Antibody variants against sirohydrochlorin cobaltochelatase

The target was sirohydrochlorin cobaltochelatase from Planctomycetota: MSAAILLIAHGSRRPAANQDLVQLAVMLRPKVPGKIVEVAYLELAEPTIPEGLEKCRQSGAREIDMLPWFLSAGSHVTDDLSRFRDQFASEHPGLTVTLRPPVGLHPLMTDILLARLGERL

The starting antibody Fv, numbered sequentially along each chain, was: VH: QVQLVQSGAEVKKPGASVKVSCKAFGYTFTDYGIHWVRQAPGQGLEWVGWIDSNNGNTNYAQKFQGRVTMTRDTSISTAYMELSRLRSDDTAVYYCARKEENQLYWDIWGQGTMVTVSS VL: DIQMTQSPSSVSASVGDRVTIACRASESIRSFLNWYQQRPGKAPQLLIYAAESLQSGVPSRFSGSGSGTDFTLTINSLQPEDFATYYCQQQLSPTKTFGGGTKLEIK

Backbone model:
């Protein structure tokens, strides 16, 4: 019953920019009670993806979903994420590690865009 | 003043164990992980392992698996590294260093603890 | 564990020289590479993180470059205080590793 979600962002040299992913994890946790929710960054910040995967494992996860918080992911980024998945799975044969599609082109994105049209800065 | 203060030098015989302490001052101990690094005389730096000072989770270099144990006592802001079944090639200065979770580097290092293993 | 290989193991140079030190990782570490300086009898001190970012207080004569597997540290116009041992260190894996070090000696 131990399942984890690893939210993944690209990463930024600016710590404030990296906090958006941390806040997203806070928002997600009430919606997935009983699941471990961790964050990781592809570049420029910690936890790194291998570190985030290890945190999930040490917290008791037997299933880990890698969930990229990207608007789009080219084949280069997708290949890098797949390589991290495959290497971690090979090091821990009893775990299931799944790479999910990025947030990007999802039907609910148009609902988000419409909601934003009604807001002021 | 932020600092890490380590226990004093130790002389041990082969086969014994040593436990080095690393006490944190001037910051919230549970906000930072503690890494341990050793350096044999005239040699380079070698990572031994890490402990999460909040929850106690550890990662060890494969070379030390089965011989090293890292613990901490949050009530006295102190991390420990214990190395068992000592050999003469364990003779080294042992450093602790802290790393904030979101940082890419270790910003404060202890002064080092010389451990000498000789028969 | 990811192996880190430094070259050269030592270099002799004069004040004012330009020195380049190389570090190679056994697999891609992207930009997760740090450079440390260690003076004799002292703990290491950070120079560069994330391959190219200078730590606060580090003189601009130090620079880092590279990504993936191949990285360099460059010291322009060496000063007397720069004669020390330099280590690269990968930060990608939960199990960290250092290069073997490069000792920079006065010629």
């Amino acid at each position: 019953m131990s399942a984890a979600i690893l939210l993944i962002a690209h990463g930024s040299r600016r710590p404030a920019a990296n906090q958006d992913l941390v806040q997203l994890a806070v928002m997600l946790r009430p919606k997935v009670p009983g699941k471990i929710v961790e964050v990781a960054y592809l570049e420029l910040a910690e936890p790194t993806i291998p570190e985030g995967l290890e945190k999930c494992r040490q917290s008791g996860a037997r299933e880990i979903d890698m969930l990229p918080w990207f608007l789009s992911a080219g084949s280069h980024v997708t290949d890098d994420l797949s390589r991290f998945r495959d290497q971690f799975a090979s090091e821990h044969p009893g775990l299931t590690v799944t790479l999910r599609p990025p947030v990007g082109l999802h039907p609910l994105m148009t609902d988000i865009l419409l909601a934003r049209l009604g807001e002021r800065l | 003043q932020v600092q890490l203060v380590q226990s004093g030098a130790e002389v041990k015989k082969p086969g014994a164990s040593v436990k080095v302490s690393c006490k944190a001052f001037g910051y919230t101990f549970t906000d930072y992980g503690i890494h341990w690094v050793r350096q044999a005389p005239g040699q380079g730096l070698e990572w031994v392992g890490w402990i999460d000072s909040n929850n106690g989770n550890t990662n060890y270099a494969q070379k030390f698996q089965g011989r090293v144990t890292m613990t901490r006592d949050t009530s006295i802001s102190t991390a420990y590294m214990e190395l068992s079944r000592l050999r003469s090639d364990d003779t080294a200065v042992y450093y602790c260093a802290r790393k904030e979770e979101n940082q890419l580097y270790w910003d404060i290092w202890g002064q080092g603890t010389m451990v000498t293993v000789s028969s | 564990d990811i192996q880190m290989t430094q070259s050269p193991s030592s270099v002799s140079a004069s004040v004012g020289d330009r020195v380049t030190i190389a570090c190679r990782a056994s697999e891609s570490i992207r930009s997760f590479l740090n450079w440390y300086q260690q003076r004799p009898g002292k703990a290491p001190q950070l120079l560069i993180y994330a391959a190219e970012s200078l730590q606060s207080g580090v003189p601009s004569r130090f620079s880092g470059s590279g990504s993936g597997t191949d990285f360099t540290l460059t010291i322009n116009s060496l000063q007397p205080e720069d004669f020390a041992t330099y280590y690269c260190q990968q930060q990608l894996s939960p199990t960290k590793t250092f290069g073997g070090g490069t000792k920079l000696e006065i010629k």

Every structure and binding effect described here was predicted by computation, and none was measured.

1. The first step put lysine in place of heavy-chain Gln103 and tryptophan in place of light-chain Pro94. The variant underperformed the starting design in silico, so the start remained the template, the design on which further substitutions were made. Pro94 had rested against the helical target residues Pro50, Glu51 and Glu54, whereas Gln103 had only grazed target Glu46. The variant could not be placed reliably. Tryptophan may have crowded the helix, but the two effects were not separated.

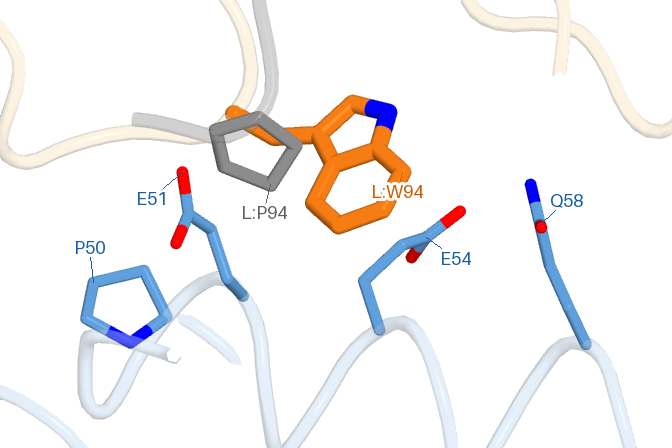
Tryptophan in place of light-chain Pro94, with the old side chain gray, the new one orange, and target Pro50, Glu51, Glu54 and Gln58 blue. In every panel, a dashed line is a polar contact in that particular model; the text goes by what most predictions agree on, which may be fewer bonds.

2. Leucine in place of light-chain Phe32 was inferior by the score and was dropped. In the template, this CDR-L1 ring lay against target Leu42, Glu43 and Thr48. No dependable binding geometry emerged for the variant. Leucine is also hydrophobic, but it lacks the broad, flat face that probably suited this target loop.

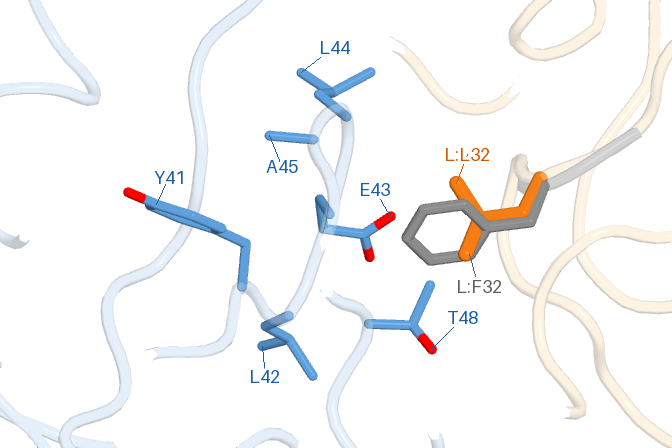
Leucine in place of light-chain Phe32, overlaid on the template's pose beside target Leu42, Glu43 and Thr48.

3. With tyrosine in place of heavy-chain Asn57, the design outperformed the template in silico and replaced it. Both side chains leaned on target Gln58 from CDR-H2, while nearby heavy-chain Asn59 moved its hydrogen bond from target Gln58 to Glu54. The aromatic ring plausibly covered more of the helix surface than the small amide had.

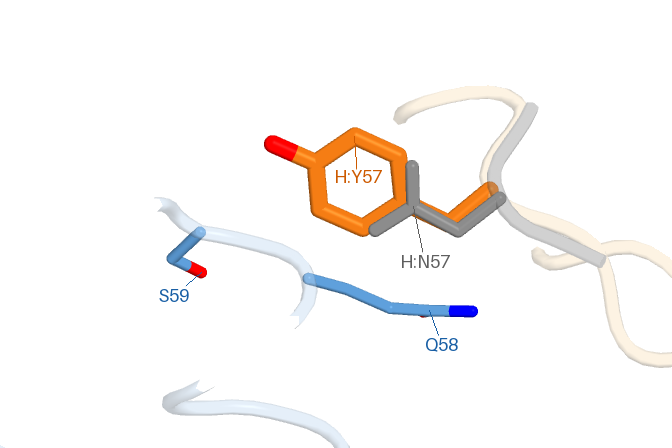
Tyrosine in place of heavy-chain Asn57, with target Gln58 and Ser59.

4. Threonine in place of light-chain Leu92 proved far inferior by the score, and the template stood. From CDR-L3, Leu92 had made a backbone hydrogen bond to target Thr48 and nestled among Thr48, Pro50 and Phe84. The variant's position was uncertain, but a shorter, more polar side chain would be expected to fill this largely nonpolar patch poorly.

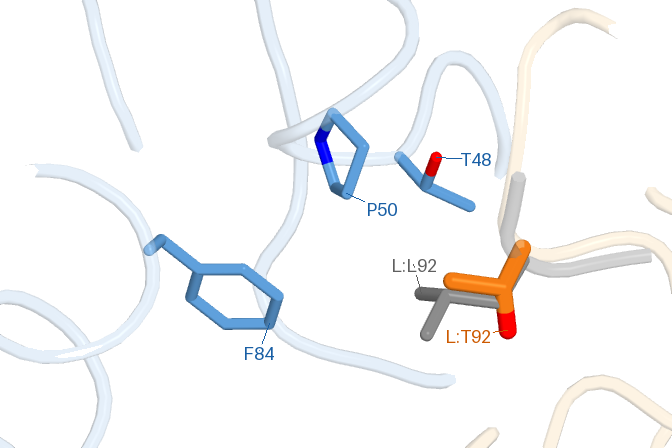
Threonine in place of light-chain Leu92, near target Thr48, Pro50 and Phe84.

5. This step paired isoleucine in place of light-chain Arg30 with serine in place of light-chain Glu52. The pair underperformed in silico and was set aside. Arg30 had formed salt bridges with target Glu43 and Asp80 and had also touched Leu42 and Phe84, while Glu52 scarcely reached target Arg13. No trustworthy complex was obtained. Losing the positive charge between two carboxylates seemed the likelier cause, although neither substitution was tested alone.

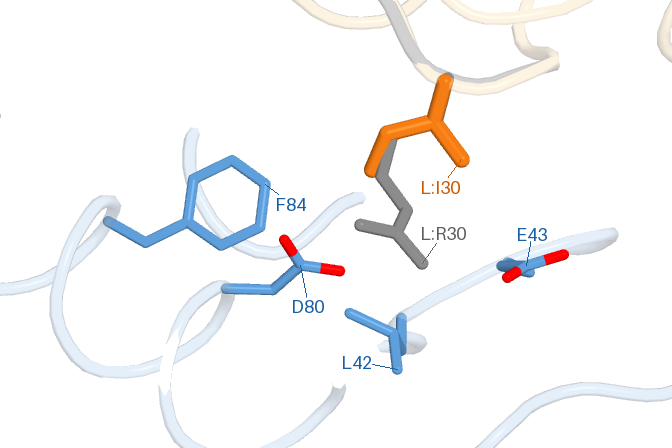
Isoleucine in place of light-chain Arg30, with target Leu42, Glu43, Asp80 and Phe84.

6. Histidine in place of light-chain Gln91, together with tyrosine in place of light-chain Leu92, underperformed by a wide margin in silico, and neither was kept. Gln91 had hydrogen-bonded to target Glu46, and Leu92 had occupied the patch formed by target Thr48, Pro50 and Phe84. The new contacts could not be assigned with confidence. Histidine may have missed the hydrogen bond, or tyrosine may have been too large for the patch.

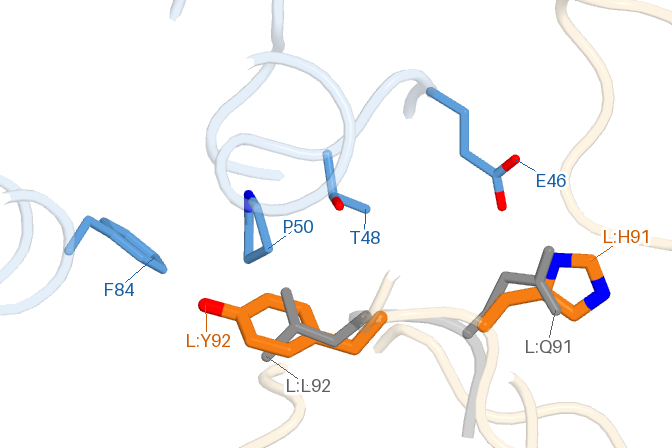
Histidine and tyrosine in place of light-chain Gln91 and Leu92, with target Glu46, Thr48, Pro50 and Phe84.

7. Tryptophan in place of heavy-chain Tyr57 was combined with leucine in place of light-chain Phe32. The result was far inferior by the score, leaving the template unchanged. Tyr57 had covered target Gln58, and Phe32 had covered target Leu42, Glu43 and Thr48; the variant had no convincing placement. Leucine alone had cost less in step 2, which hinted that tryptophan added a penalty, though the templates differed.

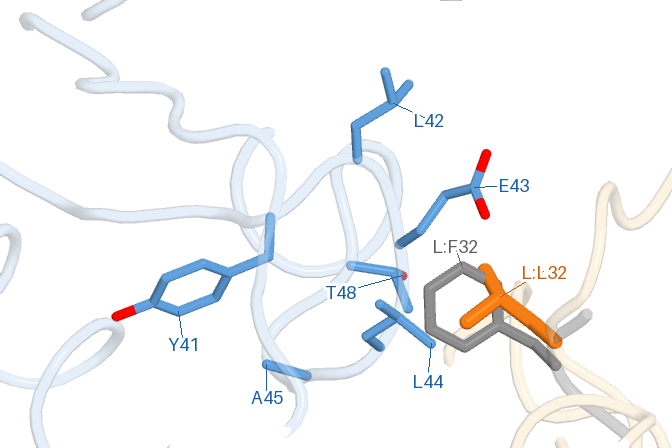
Leucine in place of light-chain Phe32, beside target Leu42, Glu43 and Thr48.

8. A variant with glycine in place of light-chain Arg30 and alanine in place of light-chain Phe32 greatly underperformed in silico and was discarded. These substitutions removed both the charge that had paired with target Glu43 and Asp80 and the ring that had met target Leu42, Glu43 and Thr48. The modelled arrangement was unreliable, but CDR-L1 presumably had little left with which to grip the target.

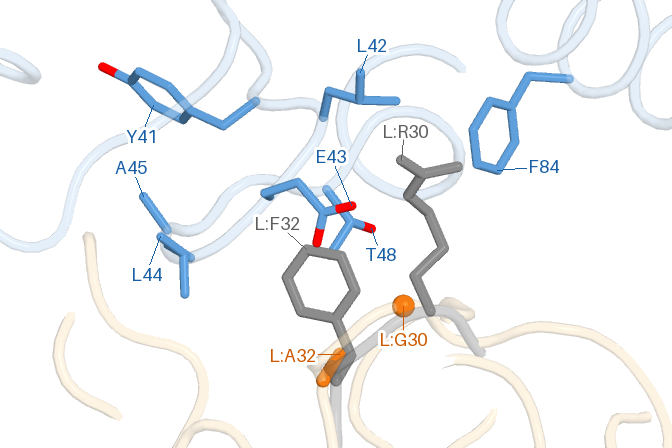
Glycine and alanine in place of light-chain Arg30 and Phe32, overlaid on the template's pose near target Leu42, Glu43, Thr48 and Phe84.

9. Phenylalanine in place of heavy-chain Asn102 was far superior by the score, and this variant became the template. The CDR-H3 asparagine had merely brushed target Gln19 and Glu46. Phenylalanine settled against target Pro15, Asn18, Gln19 and Val22 on a helix and Tyr41 on a strand, and its backbone hydrogen-bonded to that of target Glu46. Burying a ring on this underused surface probably drove the gain. Elsewhere, heavy-chain Tyr57 reached target Lys55 and light-chain Lys96 gained a salt bridge to target Glu46. Heavy-chain Thr58 lost its backbone hydrogen bond to target Gln58, while heavy-chain Asn59 switched back to that residue.

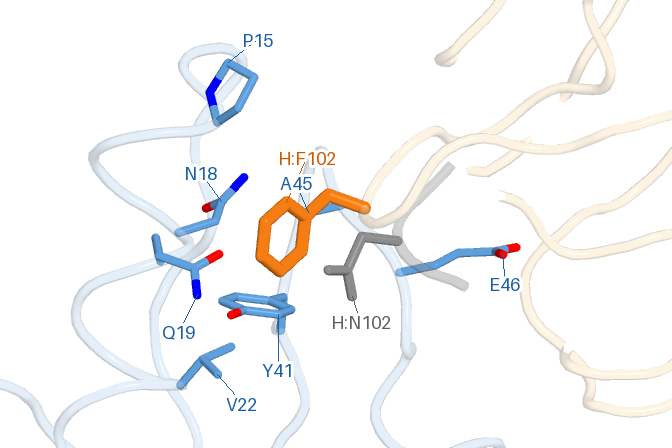
Phenylalanine in place of heavy-chain Asn102, with target Pro15, Asn18, Gln19, Val22, Tyr41 and Glu46.

10. Aspartate in place of heavy-chain Asn55 and lysine in place of light-chain Arg30 together outperformed the template in silico, and both were carried forward. Asn55 had hardly touched target Lys55, whereas aspartate formed a salt bridge with it. Lys30 preserved the bridges to target Glu43 and Asp80 and the contact with Phe84, but no longer packed against Leu42 or Asp80. Heavy-chain Asn59 lost its hydrogen bond to target Gln58. The added charge pair offered a plausible explanation, but the credit could not be divided.

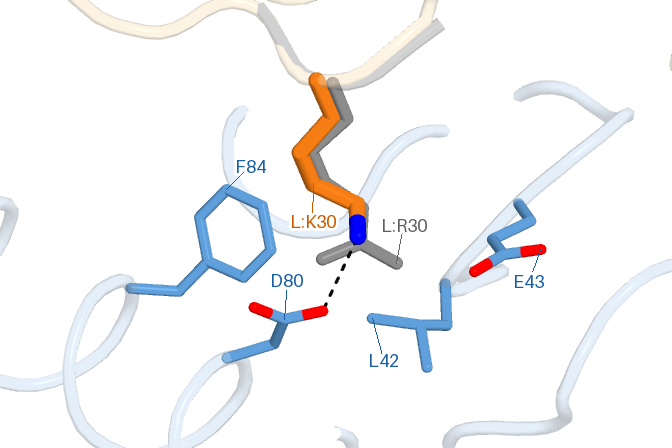
Lysine in place of light-chain Arg30, near target Leu42, Glu43, Asp80 and Phe84.

11. Asparagine in place of heavy-chain Tyr57, a return to the starting residue, was inferior by the score, so tyrosine stayed. The ring had lain across target Lys55 and Gln58. Asparagine hydrogen-bonded to Gln58 instead, as did heavy-chain Asn59 and the backbone of heavy-chain Thr58, and light-chain Phe32 regained contact with target Leu42. In agreement with step 3, aromatic packing appeared to be worth more here than hydrogen bonds, which must compete with water.

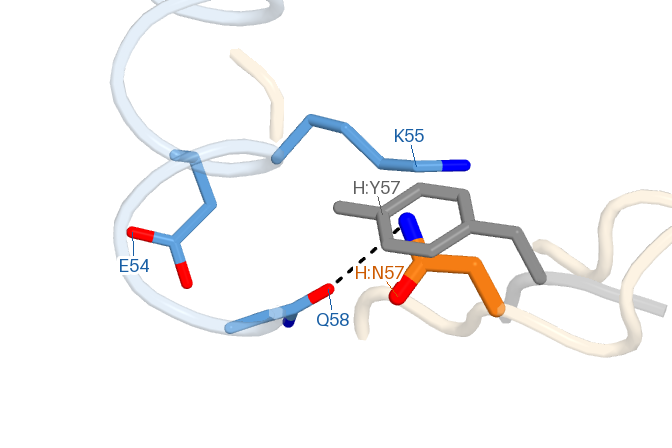
Asparagine in place of heavy-chain Tyr57, with target Glu54, Lys55 and Gln58.

12. With serine in place of heavy-chain Leu104, the design underperformed in silico and was not retained. Leucine had spanned target Leu44, Ala45 and Glu46, but serine reached only Glu46, to which it hydrogen-bonded. Light-chain Gln91 and Lys96 lost their hydrogen bond and salt bridge to that same glutamate. New contacts, from heavy-chain Gln103 to the backbone of target Arg13 and from light-chain Lys30 to target Glu43, apparently did not offset these losses and the reduced nonpolar cover.

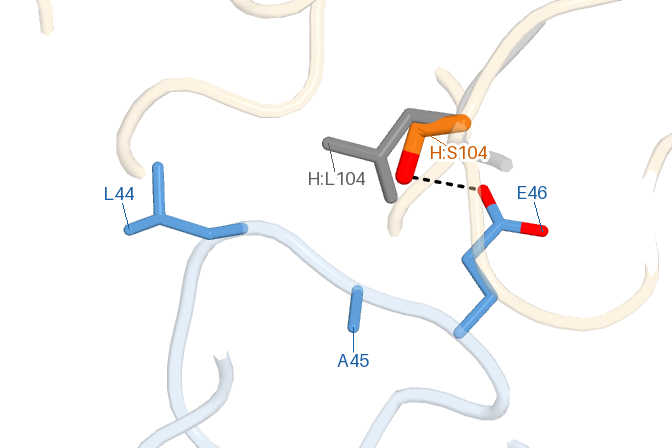
Serine in place of heavy-chain Leu104, beside target Leu44, Ala45 and Glu46.

13. This step introduced tryptophan in place of heavy-chain Phe102 and leucine in place of light-chain Phe32. The variant was far inferior by the score, and both phenylalanines remained in the template. Phe102 had fitted between the target's Pro15 to Val22 helical stretch and Tyr41, while Phe32 had touched target Glu43 and Thr48. No credible complex was predicted. Tryptophan may have been too bulky, but the leucine, already unfavorable alone, obscured its share.

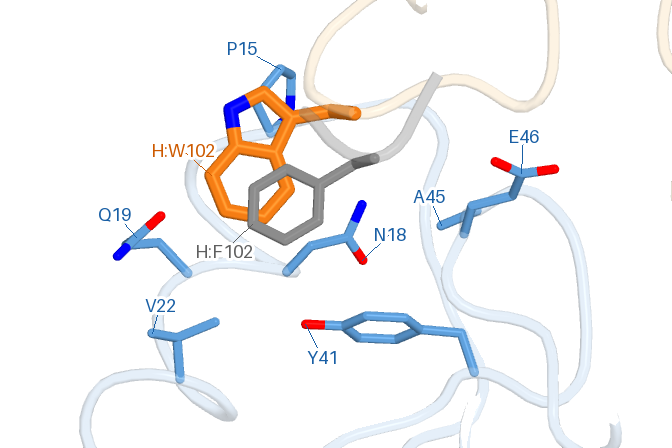
Tryptophan in place of heavy-chain Phe102, overlaid on the template's pose with target Pro15, Asn18, Gln19, Val22 and Tyr41.

14. Tyrosine in place of light-chain Phe32 was about level with the template by the score and was not adopted. Phenylalanine had rested on target Glu43 and Thr48. Tyrosine kept the Thr48 contact and exchanged the other for a hydrogen bond to the backbone of target Leu42. Set beside step 2, this suggested that the aromatic ring mattered and the hydroxyl brought little net benefit.

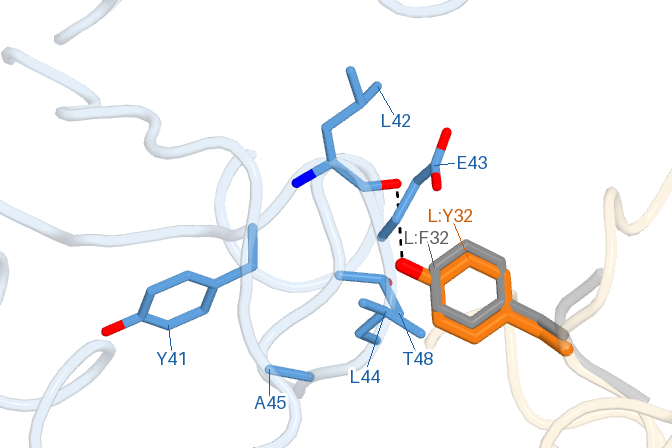
Tyrosine in place of light-chain Phe32, with target Leu42, Glu43 and Thr48.

15. Tyrosine in place of heavy-chain Phe102, accompanied by asparagine in place of light-chain Pro94, underperformed heavily in silico, so the template held. Tyr102 touched target Val22 and Pro47, giving up Pro15, Asn18, Gln19, Tyr41 and the backbone bond to Glu46. Asn94 still met target Glu51 and Glu54, but hydrogen-bonded to the backbone of Pro50 instead of packing against it. Light-chain Lys30 and Phe32 gained some contact around target Leu42. The hydroxyl may have displaced the ring at position 102, although losing the rigid proline could also have contributed.

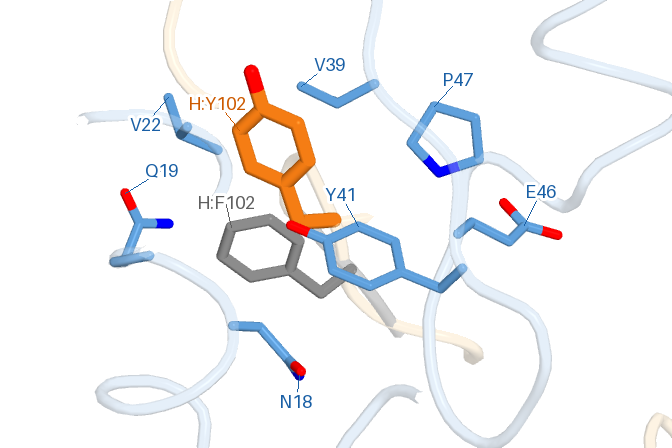
Tyrosine in place of heavy-chain Phe102, near target Gln19, Val22, Tyr41 and Pro47.

16. Arginine in place of light-chain Glu27 and aspartate in place of light-chain Ser53 gave a design that was superior by the score and became the template. Glu27 had only skimmed target Gln87, whereas arginine lay against it and formed a salt bridge with target Glu91. Asp53 turned serine's hydrogen bond to target Arg13 into a salt bridge. Light-chain Lys30 and Phe32 regained contact with target Leu42, and Lys30 also packed against target Asp80. Better charge matching was the likely reason, with neither substitution isolated.

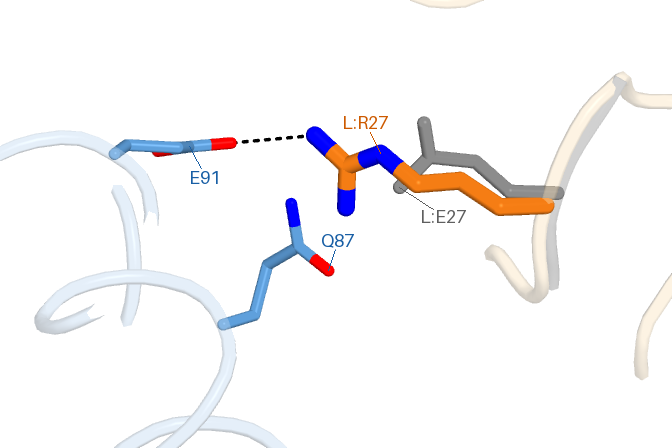
Arginine in place of light-chain Glu27, with target Gln87 and Glu91.

The design from step 16 was the best overall, far superior to the start by the score, and its interface was predicted with confidence. It carried heavy-chain Asp55, Tyr57 and Phe102 and light-chain Arg27, Lys30 and Asp53.

Its sequence was: VH: QVQLVQSGAEVKKPGASVKVSCKAFGYTFTDYGIHWVRQAPGQGLEWVGWIDSNDGYTNYAQKFQGRVTMTRDTSISTAYMELSRLRSDDTAVYYCARKEEFQLYWDIWGQGTMVTVSS VL: DIQMTQSPSSVSASVGDRVTIACRASRSIKSFLNWYQQRPGKAPQLLIYAAEDLQSGVPSRFSGSGSGTDFTLTINSLQPEDFATYYCQQQLSPTKTFGGGTKLEIK

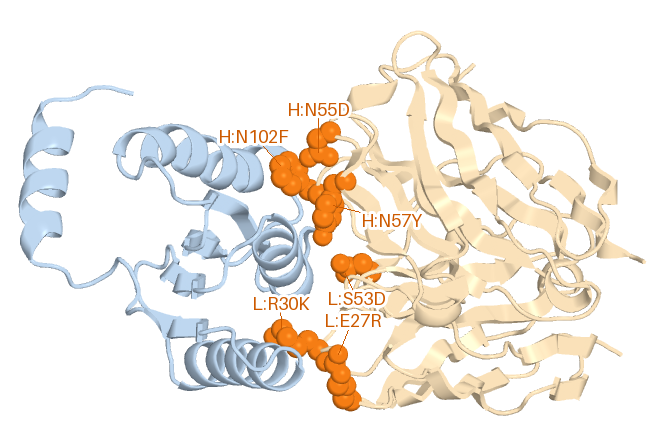
The whole final complex, with the target pale blue, the binder pale orange and the side chains that differ from the start as orange spheres.

The predictions favored a binder that surrounded the target loop from Leu42 to Thr48 with well-fitted nonpolar side chains. The clearest single gain came from phenylalanine at heavy-chain 102, facing the neighboring target helix and Tyr41. Single substitutions also supported leucine at heavy-chain 104 and light-chain 92, phenylalanine or tyrosine at light-chain 32, and tyrosine at heavy-chain 57 against target Lys55 and Gln58. Light-chain Gln91 and Pro94 seemed worth keeping, though each was changed only alongside another residue.

Around this core, the predictions favored complementary charges. Heavy-chain Lys99 and light-chain Lys96 met target Glu46, with Lys96 also reaching target Glu51. Lysine or arginine at light-chain 30 met target Glu43 and Asp80, and light-chain Arg27 met target Glu91. Aspartates at heavy-chain 55 and light-chain 53 answered target Lys55 and Arg13, respectively. These preferences rested on modelled contacts and paired substitutions.

The predictions disfavored replacing the contact leucines with small polar residues or giving up aromatic packing, even for extra hydrogen bonds. Less certainly, they also argued against removing the charge at light-chain 30 or enlarging the side chains at heavy-chain 57 and 102 beyond tyrosine and phenylalanine, respectively.